Editing a minibinder against a CBM2 domain-containing protein

The starting design was an 83-residue minibinder that sat with its fourth strand and first helix against a CBM2 domain-containing protein from Micromonosporaceae. All structures and binding changes described here came from computation, not from experiment.

Target sequence: MSGTASAAPDAATSDPGGVTCEYIVFGAWSGGFSADLKIVNNGPTINGWTVRWTAPVPTSNVVGWSARMTQQGSQIVAVNMVWNGVVRTGETRAFGWSATAPSADVPTDITINGTPC

Starting binder: MKFIKEVEGNTLELELVSKDHVIFSVRKGDKVYIAEAVVLLSEARMVFSGMFIWALRYVGATVSQKKIKETVKEMVEFFKENQ

Predicted structure:
């Protein structure tokens, strides 16, 4: 008797990049803004994360919390802290920052570990 | 080392885990906002302001701008004194 498995696709395993990033601006003023980014992982466990995006307007003085944030020209980089880098399936992590900028425009090219989210 | 303050009915805590590493929280009733930061003293005012303002929005609290500014100044002084 053949024990061959069913032909049904495994939809849960077909979405290995099931990570979304929710960019939330929660304050904007003349010359600056504050925002959060929420990582929602519906894919395999993330072991360490680097989030990157291009600042859509001239941006400076980026200072973050719950992530180590750096800036290289228009590129913003956020790296996990030692304690929040593991994001299991179904888990959420968030970090926030303040920056100097003329407006609080939402970037369109956010990636986590090189994958668009 | 912890800085604890009641701010207009909200419980604020700033814990110094190590020299540059803080855990921050604001509690209003059953709602709690928690954030962590590794921050230099030169960045502390901006970071603590951002965390506090977001925490207040998250827990649904309203605190006057004057009290926010005073509390942030106290947190920066606490952070500085415990370096």
């Amino acid at each position: 008797m053949s024990g061959t498995a069913s032909a049904a696709p495994d939809a849960a395993t077909s979405d290995p990049g099931g990570v979304t990033c929710e960019y939330i601006v929660f304050g904007a003023w003349s010359g600056g803004f504050s925002a959060d980014l929420k990582i929602v992982n519906n894919g395999p466990t993330i072991n360490g994360w680097t989030v990157r995006w291009t600042a859509p307007v001239p941006t400076s003085n980026v200072v973050g919390w719950s992530a180590r944030m750096t800036q290289q020209g228009s590129q913003i980089v956020a790296v996990n802290m030692v304690w929040n880098g593991v994001v299991r399936t179904g888990e959420t992590r968030a970090f926030g920052w303040s920056a100097t900028a003329p407006s609080a425009d939402v970037p369109t090219d956010i990636t986590i570990n090189g994958t668009p989210c | 080392m912890k800085f604890i303050k009641e701010v207009e009915g909200n419980t604020l805590e700033l814990e110094l885990v190590s020299k540059d590493h803080v855990i921050f929280s604001v509690r209003k009733g059953d709602k709690v906002y928690i954030a962590e930061a590794v921050v230099l003293l030169s960045e502390a005012r901006m970071v603590f302001s951002g965390m506090f303002i977001w925490a207040l929005r998250y827990v649904g609290a309203t605190v006057s701008q004057k009290k926010i500014k005073e509390t942030v100044k106290e947190m920066v002084e606490f952070f500085k004194e415990n370096q």

On the strand, the binder's Glu36 hydrogen bonded to the target's Ser66 and Trp83, with His21 and Val38 also touching that tryptophan. From the helix, Met46 met the target's Val63, Met51 met Trp65, Trp54 lay against Ile24, Phe26 and Asp36, and Arg57 reached Phe26. Each candidate below was made from the running best and compared with it, and every edit refers to a binder residue.

The first candidate was Ile34Glu, on the fourth strand, where isoleucine had no consistent contact with the target. Set against the starting design, it was predicted to be a far stronger binder. The glutamate only grazed the target's Ser66. Elsewhere, the binder's Glu36 gained contact with the target's Met81, while His21 let go of Trp83 and Val38 of Met81. A charged side chain may have suited an exposed spot better, though these contacts hardly explain so large a gain. Glu34 was carried forward in the new running best.

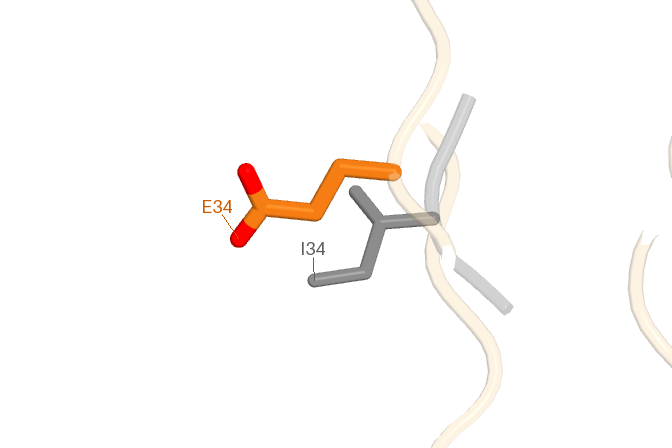
Ile34Glu, with no target residue near enough to draw; close-ups show the old side chain in gray, the new one in orange and target residues in blue. Each close-up shows one of several predicted models, with close polar atoms joined by dashes; the text counts only contacts that most of the models share.

Glu43Gln changed a first-helix residue that rested against the target's Val63. The edit was expected to leave the binder about as able to bind as before. Glutamine kept the contact, suggesting that the charge mattered little here. The running best retained Glu43.

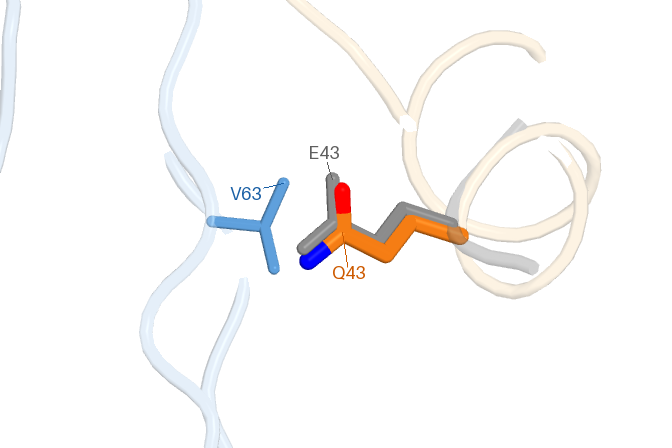
Glu43Gln beside the target's Val63.

Asn82Gln lengthened a side chain in the second helix that made no lasting target contact. Versus the running best, this variant was predicted to be much the weaker binder. Glutamine made no lasting contact either, so the interface offered no explanation.

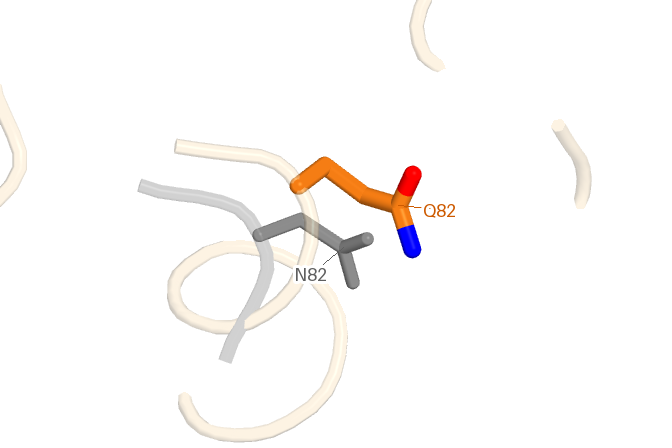
Asn82Gln, with no target residue within drawing distance.

Gly50Arg went into the first helix, where glycine just brushed the target's Phe26 and Trp65. With arginine in the sequence, computed affinity was far lower. The model could not settle on a bound arrangement. Glycine probably let the helix approach those aromatic rings closely, leaving little room for a long side chain.

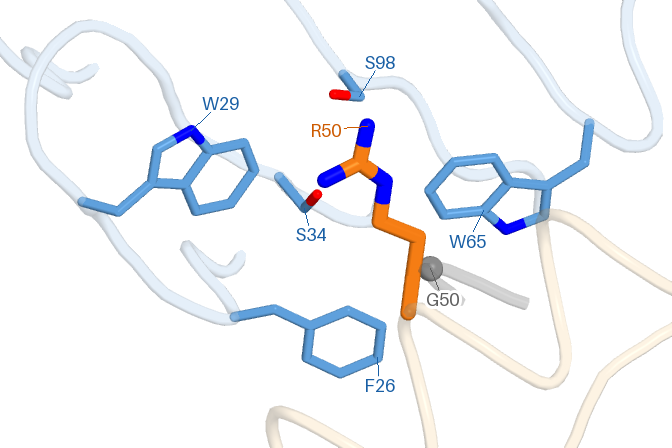
Gly50Arg among the target's Phe26, Trp29, Ser34, Trp65 and Ser98.

Glu36Tyr replaced a strand residue that paired backbone to backbone with the target's Ser66, made a further backbone hydrogen bond there, touched Met81 and Trp83, and hydrogen bonded to Trp83. With tyrosine, the binder was predicted to hold the target far less firmly. No reliable placement emerged. A bulky ring presumably could not reproduce the glutamate's fit and hydrogen bonding beside the tryptophan.

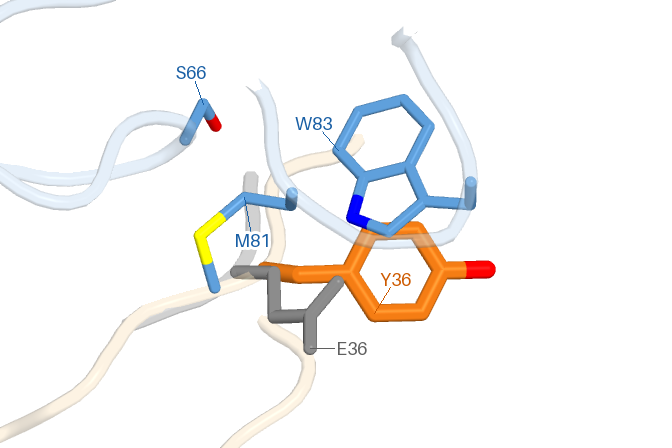
Glu36Tyr laid onto the earlier design's pose, with the target's Ser66, Met81 and Trp83.

Ile53Leu swapped isomers at a first-helix position lying against the target's Phe26. The edit severely compromised predicted affinity. Leucine kept Phe26 and also reached the target's Trp29, so an extra contact did not mean a better design. Its different branching may have fitted less well, but the contacts did not reveal the cause.

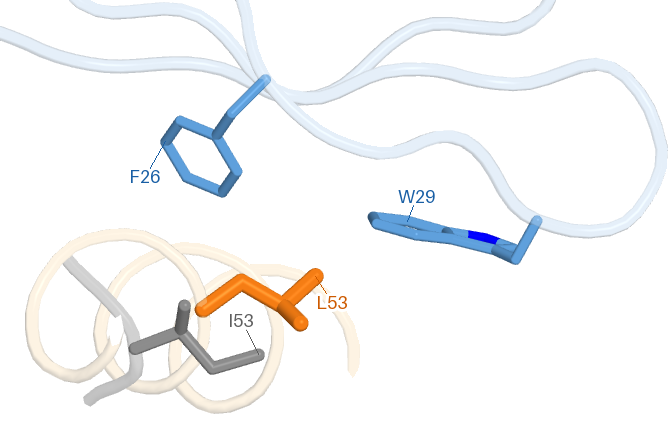
Ile53Leu with the target's Phe26 and Trp29.

Val47Gly removed a first-helix side chain that touched the target's Val63. Set against the running best, the variant was a far weaker binder in the model. Its position on the target became uncertain. Valine likely filled a small hydrophobic space that glycine left empty, and glycine also tends to destabilize helices.

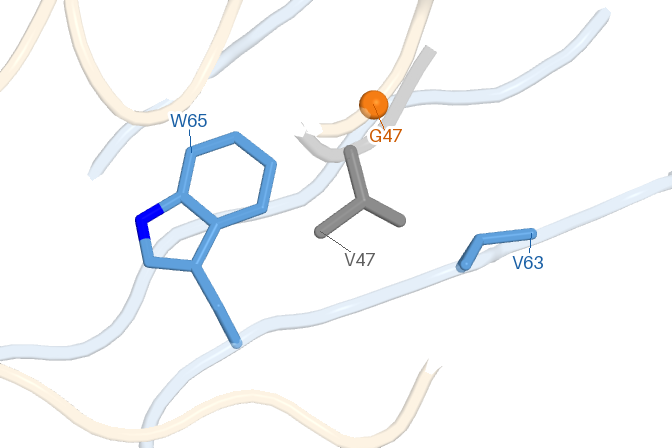
Val47Gly overlaid on the earlier design's pose, near the target's Val63 and Trp65.

Trp54Tyr altered the helix residue that spanned the target's Ile24, Phe26 and Asp36 and hydrogen bonded to that aspartate. The edit was predicted to leave the binder much less able to bind. Tyrosine still touched Phe26 and Asp36 but lost both Ile24 and the hydrogen bond. Its hydroxyl apparently could not stand in for the indole NH, and its single ring covered less surface.

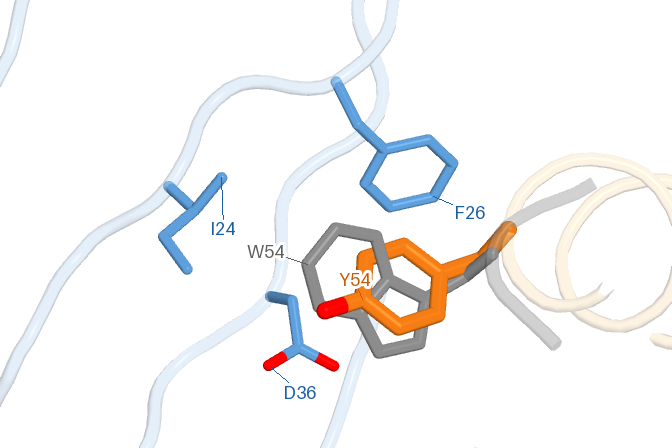
Trp54Tyr against the target's Ile24, Phe26 and Asp36.

Gly50Met returned to the glycine that skimmed the target's Phe26 and Trp65. Versus the running best, it was expected to be the weaker binder by a wide margin. Again there was no dependable bound structure. Since neutral methionine fared as poorly as arginine, bulk was a likelier problem than charge.

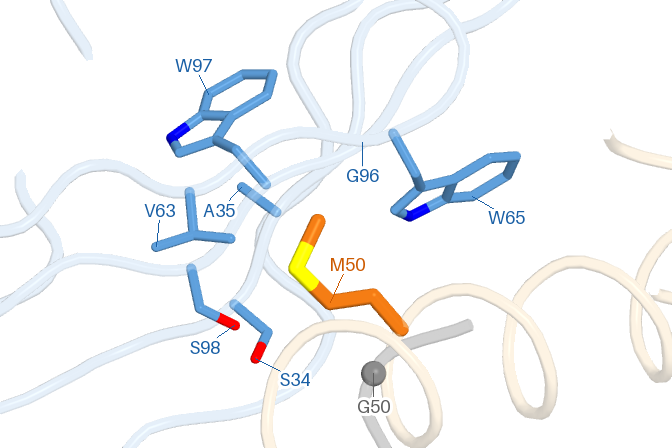
Gly50Met with target residues including Ser34, Val63, Trp65, Trp97 and Ser98.

Ala37Ser added a hydroxyl to a fourth-strand residue nestled against the target's Trp65. Once serine was in place, predicted affinity was much lower. Serine kept that contact and hydrogen bonded to the backbone of the target's Ser66, while the binder's His21 and Val38 picked up Trp83. However, the binder's Glu36 lost Met81, Met46 lost Ser98, and Trp54 lost its hydrogen bond to Asp36. The new polar contact may have shifted the whole binder at the expense of better interactions.

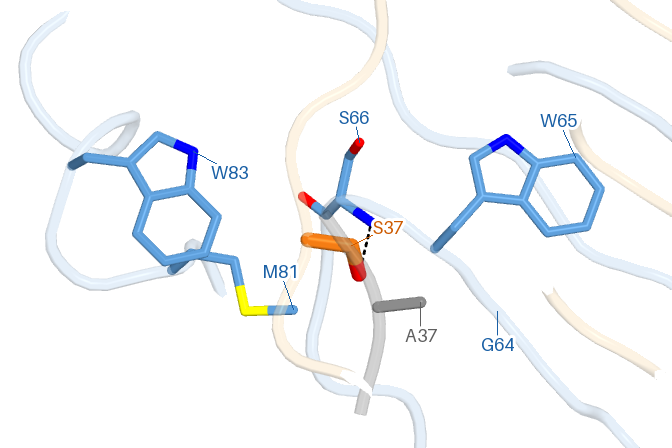
Ala37Ser with the target's Gly64, Trp65, Ser66, Met81 and Trp83.

Glu36Ala shortened the residue that engaged the target's Ser66, Met81 and Trp83. With alanine, the modelled binder held the target far less firmly. It could not be placed with confidence. Alanine has the same backbone groups, so strand pairing alone was probably insufficient without a side chain reaching Trp83.

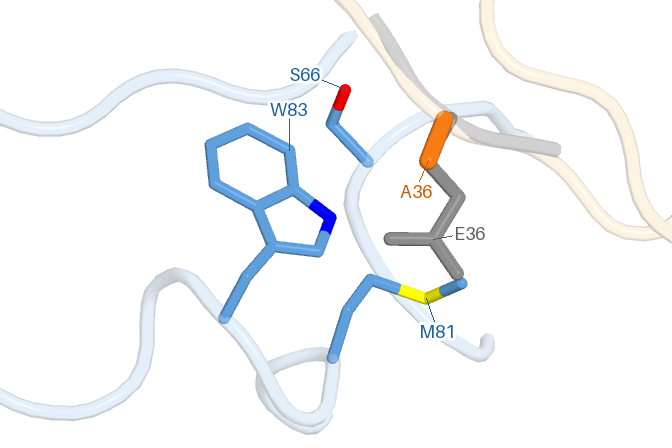
Glu36Ala superimposed on the earlier design's pose, with the target's Ser66, Met81 and Trp83.

Trp54Phe revisited the tryptophan that covered the target's Ile24 and Phe26 and hydrogen bonded to Asp36. This edit sharply reduced computed affinity. Like tyrosine, phenylalanine kept touching Phe26 and Asp36 but gave up Ile24 and the hydrogen bond, and the binder's Glu36 also lost Met81. The site seemed to need tryptophan's breadth, its hydrogen bond donor, or both.

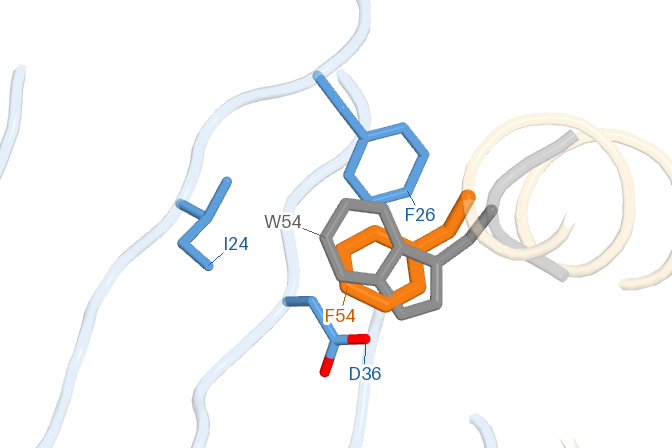
Trp54Phe against the target's Ile24, Phe26 and Asp36.

Val47Trp enlarged the helix residue next to the target's Val63. Compared with the running best, it was predicted to be a much weaker binder. The model found no convincing way to dock it. A space that suited valine was probably too tight for an indole.

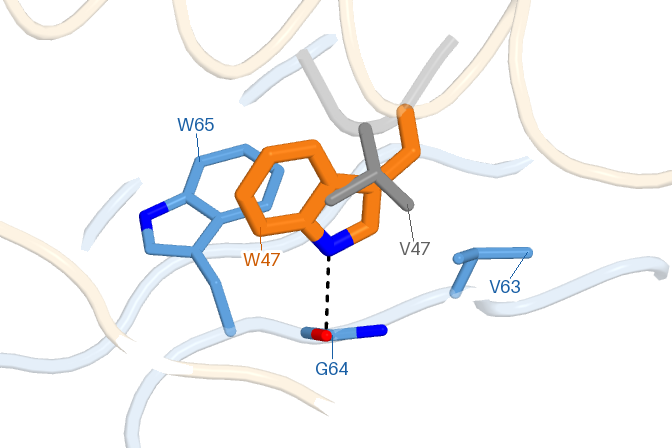
Val47Trp beside the target's Val63, Gly64 and Trp65.

Tyr33Trp replaced a fourth-strand tyrosine that hydrogen bonded to the target's Trp65. The edit was expected to leave the binder far less able to bind. The resulting complex was too uncertain to read contacts from. Losing the hydroxyl, adding a wider ring, or both could have been responsible.

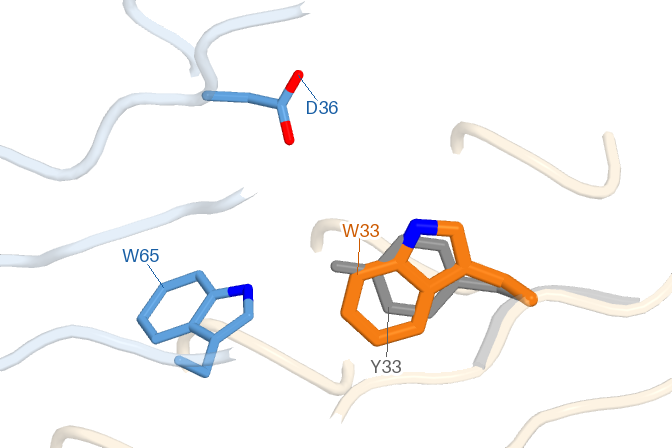
Tyr33Trp placed on the earlier design's pose, with the target's Asp36 and Trp65.

Val47Met put a flexible hydrophobic chain where valine met the target's Val63. Versus the running best, it was by far the weaker binder in the prediction. It too lacked a trustworthy bound position. Taken with glycine and tryptophan, this suggested that the site called for valine's compact shape, and that hydrophobicity alone was not enough.

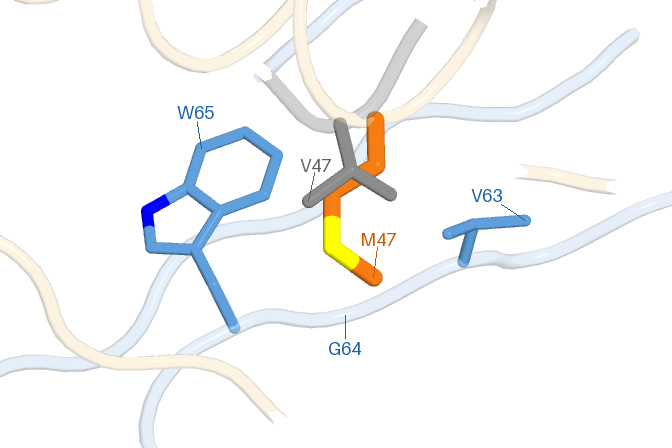
Val47Met beside the target's Val63, Gly64 and Trp65.

Glu36Gln neutralized the glutamate that bonded to the target's Ser66 and Trp83 and leaned on Met81. With this edit in the sequence, predicted affinity was essentially unchanged. Glutamine preserved the Ser66 bonds and both the contact and the hydrogen bond with Trp83, losing only Met81. Alongside tyrosine and alanine, this pointed to length and a hydrogen bonding tip, more than charge, as the requirement. Glu36 stayed in the running best.

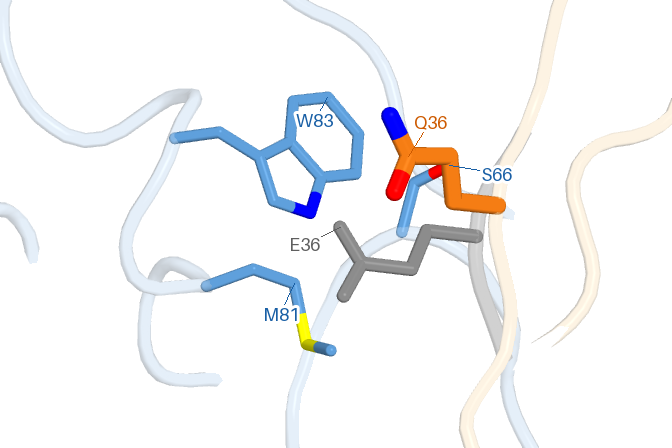
Glu36Gln with the target's Ser66, Met81 and Trp83.

Glu43Asn put a shorter amide at the helix position touching the target's Val63. With asparagine, the binder was computed to hold the target much less firmly. No credible bound arrangement was found. Since glutamine had been tolerated, the missing methylene may have cost the reach to Val63, and asparagine is also a poorer helix former.

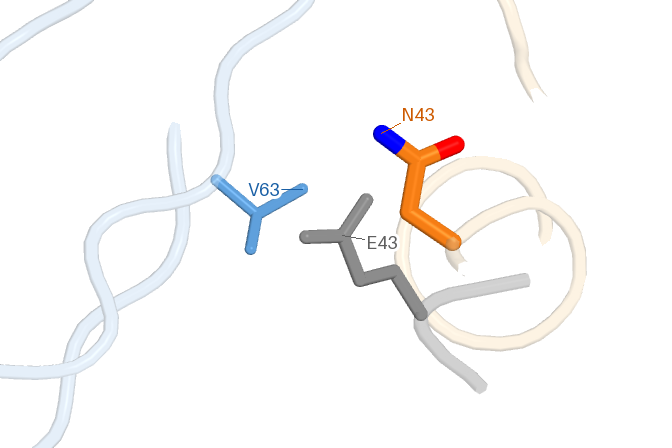
Glu43Asn near the target's Val63.

Glu43Ile offered a branched hydrocarbon in place of the same glutamate beside the target's Val63. The edit greatly compromised predicted affinity. The binder's placement was again unresolved. Even next to a valine, this position appeared to prefer the longer, unbranched stem and polar end shared by glutamate and glutamine.

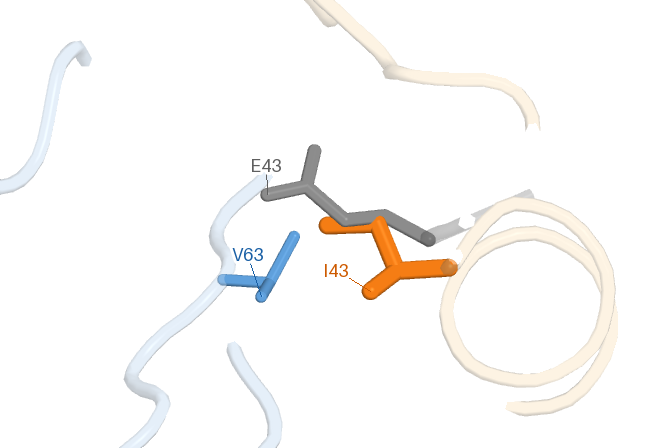
Glu43Ile mapped onto the earlier design's pose, near the target's Val63.

Met46Arg changed a first-helix residue that, in the running best, lay against the target's Ser98. Set against that design, the variant was predicted to be a stronger binder. Arginine touched the target's Asn61 and Val63, hydrogen bonded to the backbones of Asn61 and Ser98, and made another hydrogen bond to Ser98. Its stem likely supplied hydrophobic contact while its guanidinium tip satisfied polar groups that methionine could not. The edit was kept.

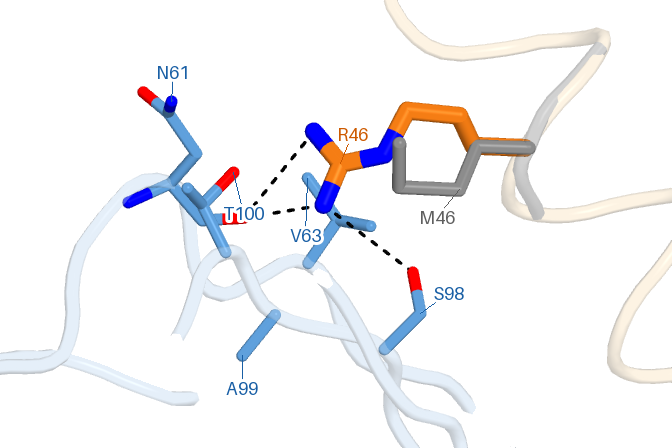
Met46Arg among the target's Asn61, Val63, Ser98, Ala99 and Thr100.

The best design overall was therefore Ile34Glu+Met46Arg, predicted to bind far better than the starting design, with a confidently modelled interface.

Final binder: MKFIKEVEGNTLELELVSKDHVIFSVRKGDKVYEAEAVVLLSEARRVFSGMFIWALRYVGATVSQKKIKETVKEMVEFFKENQ

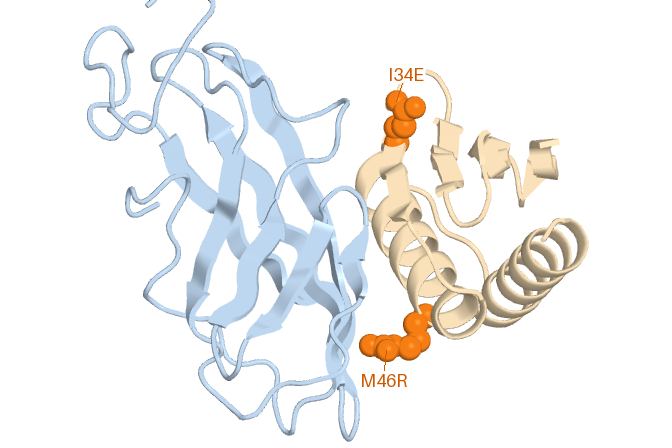
The whole final complex, with the target in pale blue, the binder in pale orange and the side chains that differ from the start as orange spheres.

For this target, the predictions favored a snug helix beside a paired strand. On the binder's strand, they favored glutamate or glutamine at 36 for the target's Ser66 and Trp83, tyrosine at 33 and alanine at 37 for Trp65, and glutamate over isoleucine at 34. On the helix, they favored glutamate or glutamine at 43 and valine at 47 against the target's Val63, arginine at 46 for Asn61 and Ser98, glycine at 50, isoleucine at 53 against Phe26, and tryptophan at 54 across Ile24, Phe26 and Asp36. The binder's Met51 also touched Trp65 but was never varied.

The predictions argued against bulk at 50, resizing 47, shorter side chains at 36 or 43, large rings at 36, and smaller aromatics at 54. They also cautioned against judging an edit by its new contacts alone, since Ala37Ser and Ile53Leu each added one and still lost much predicted affinity.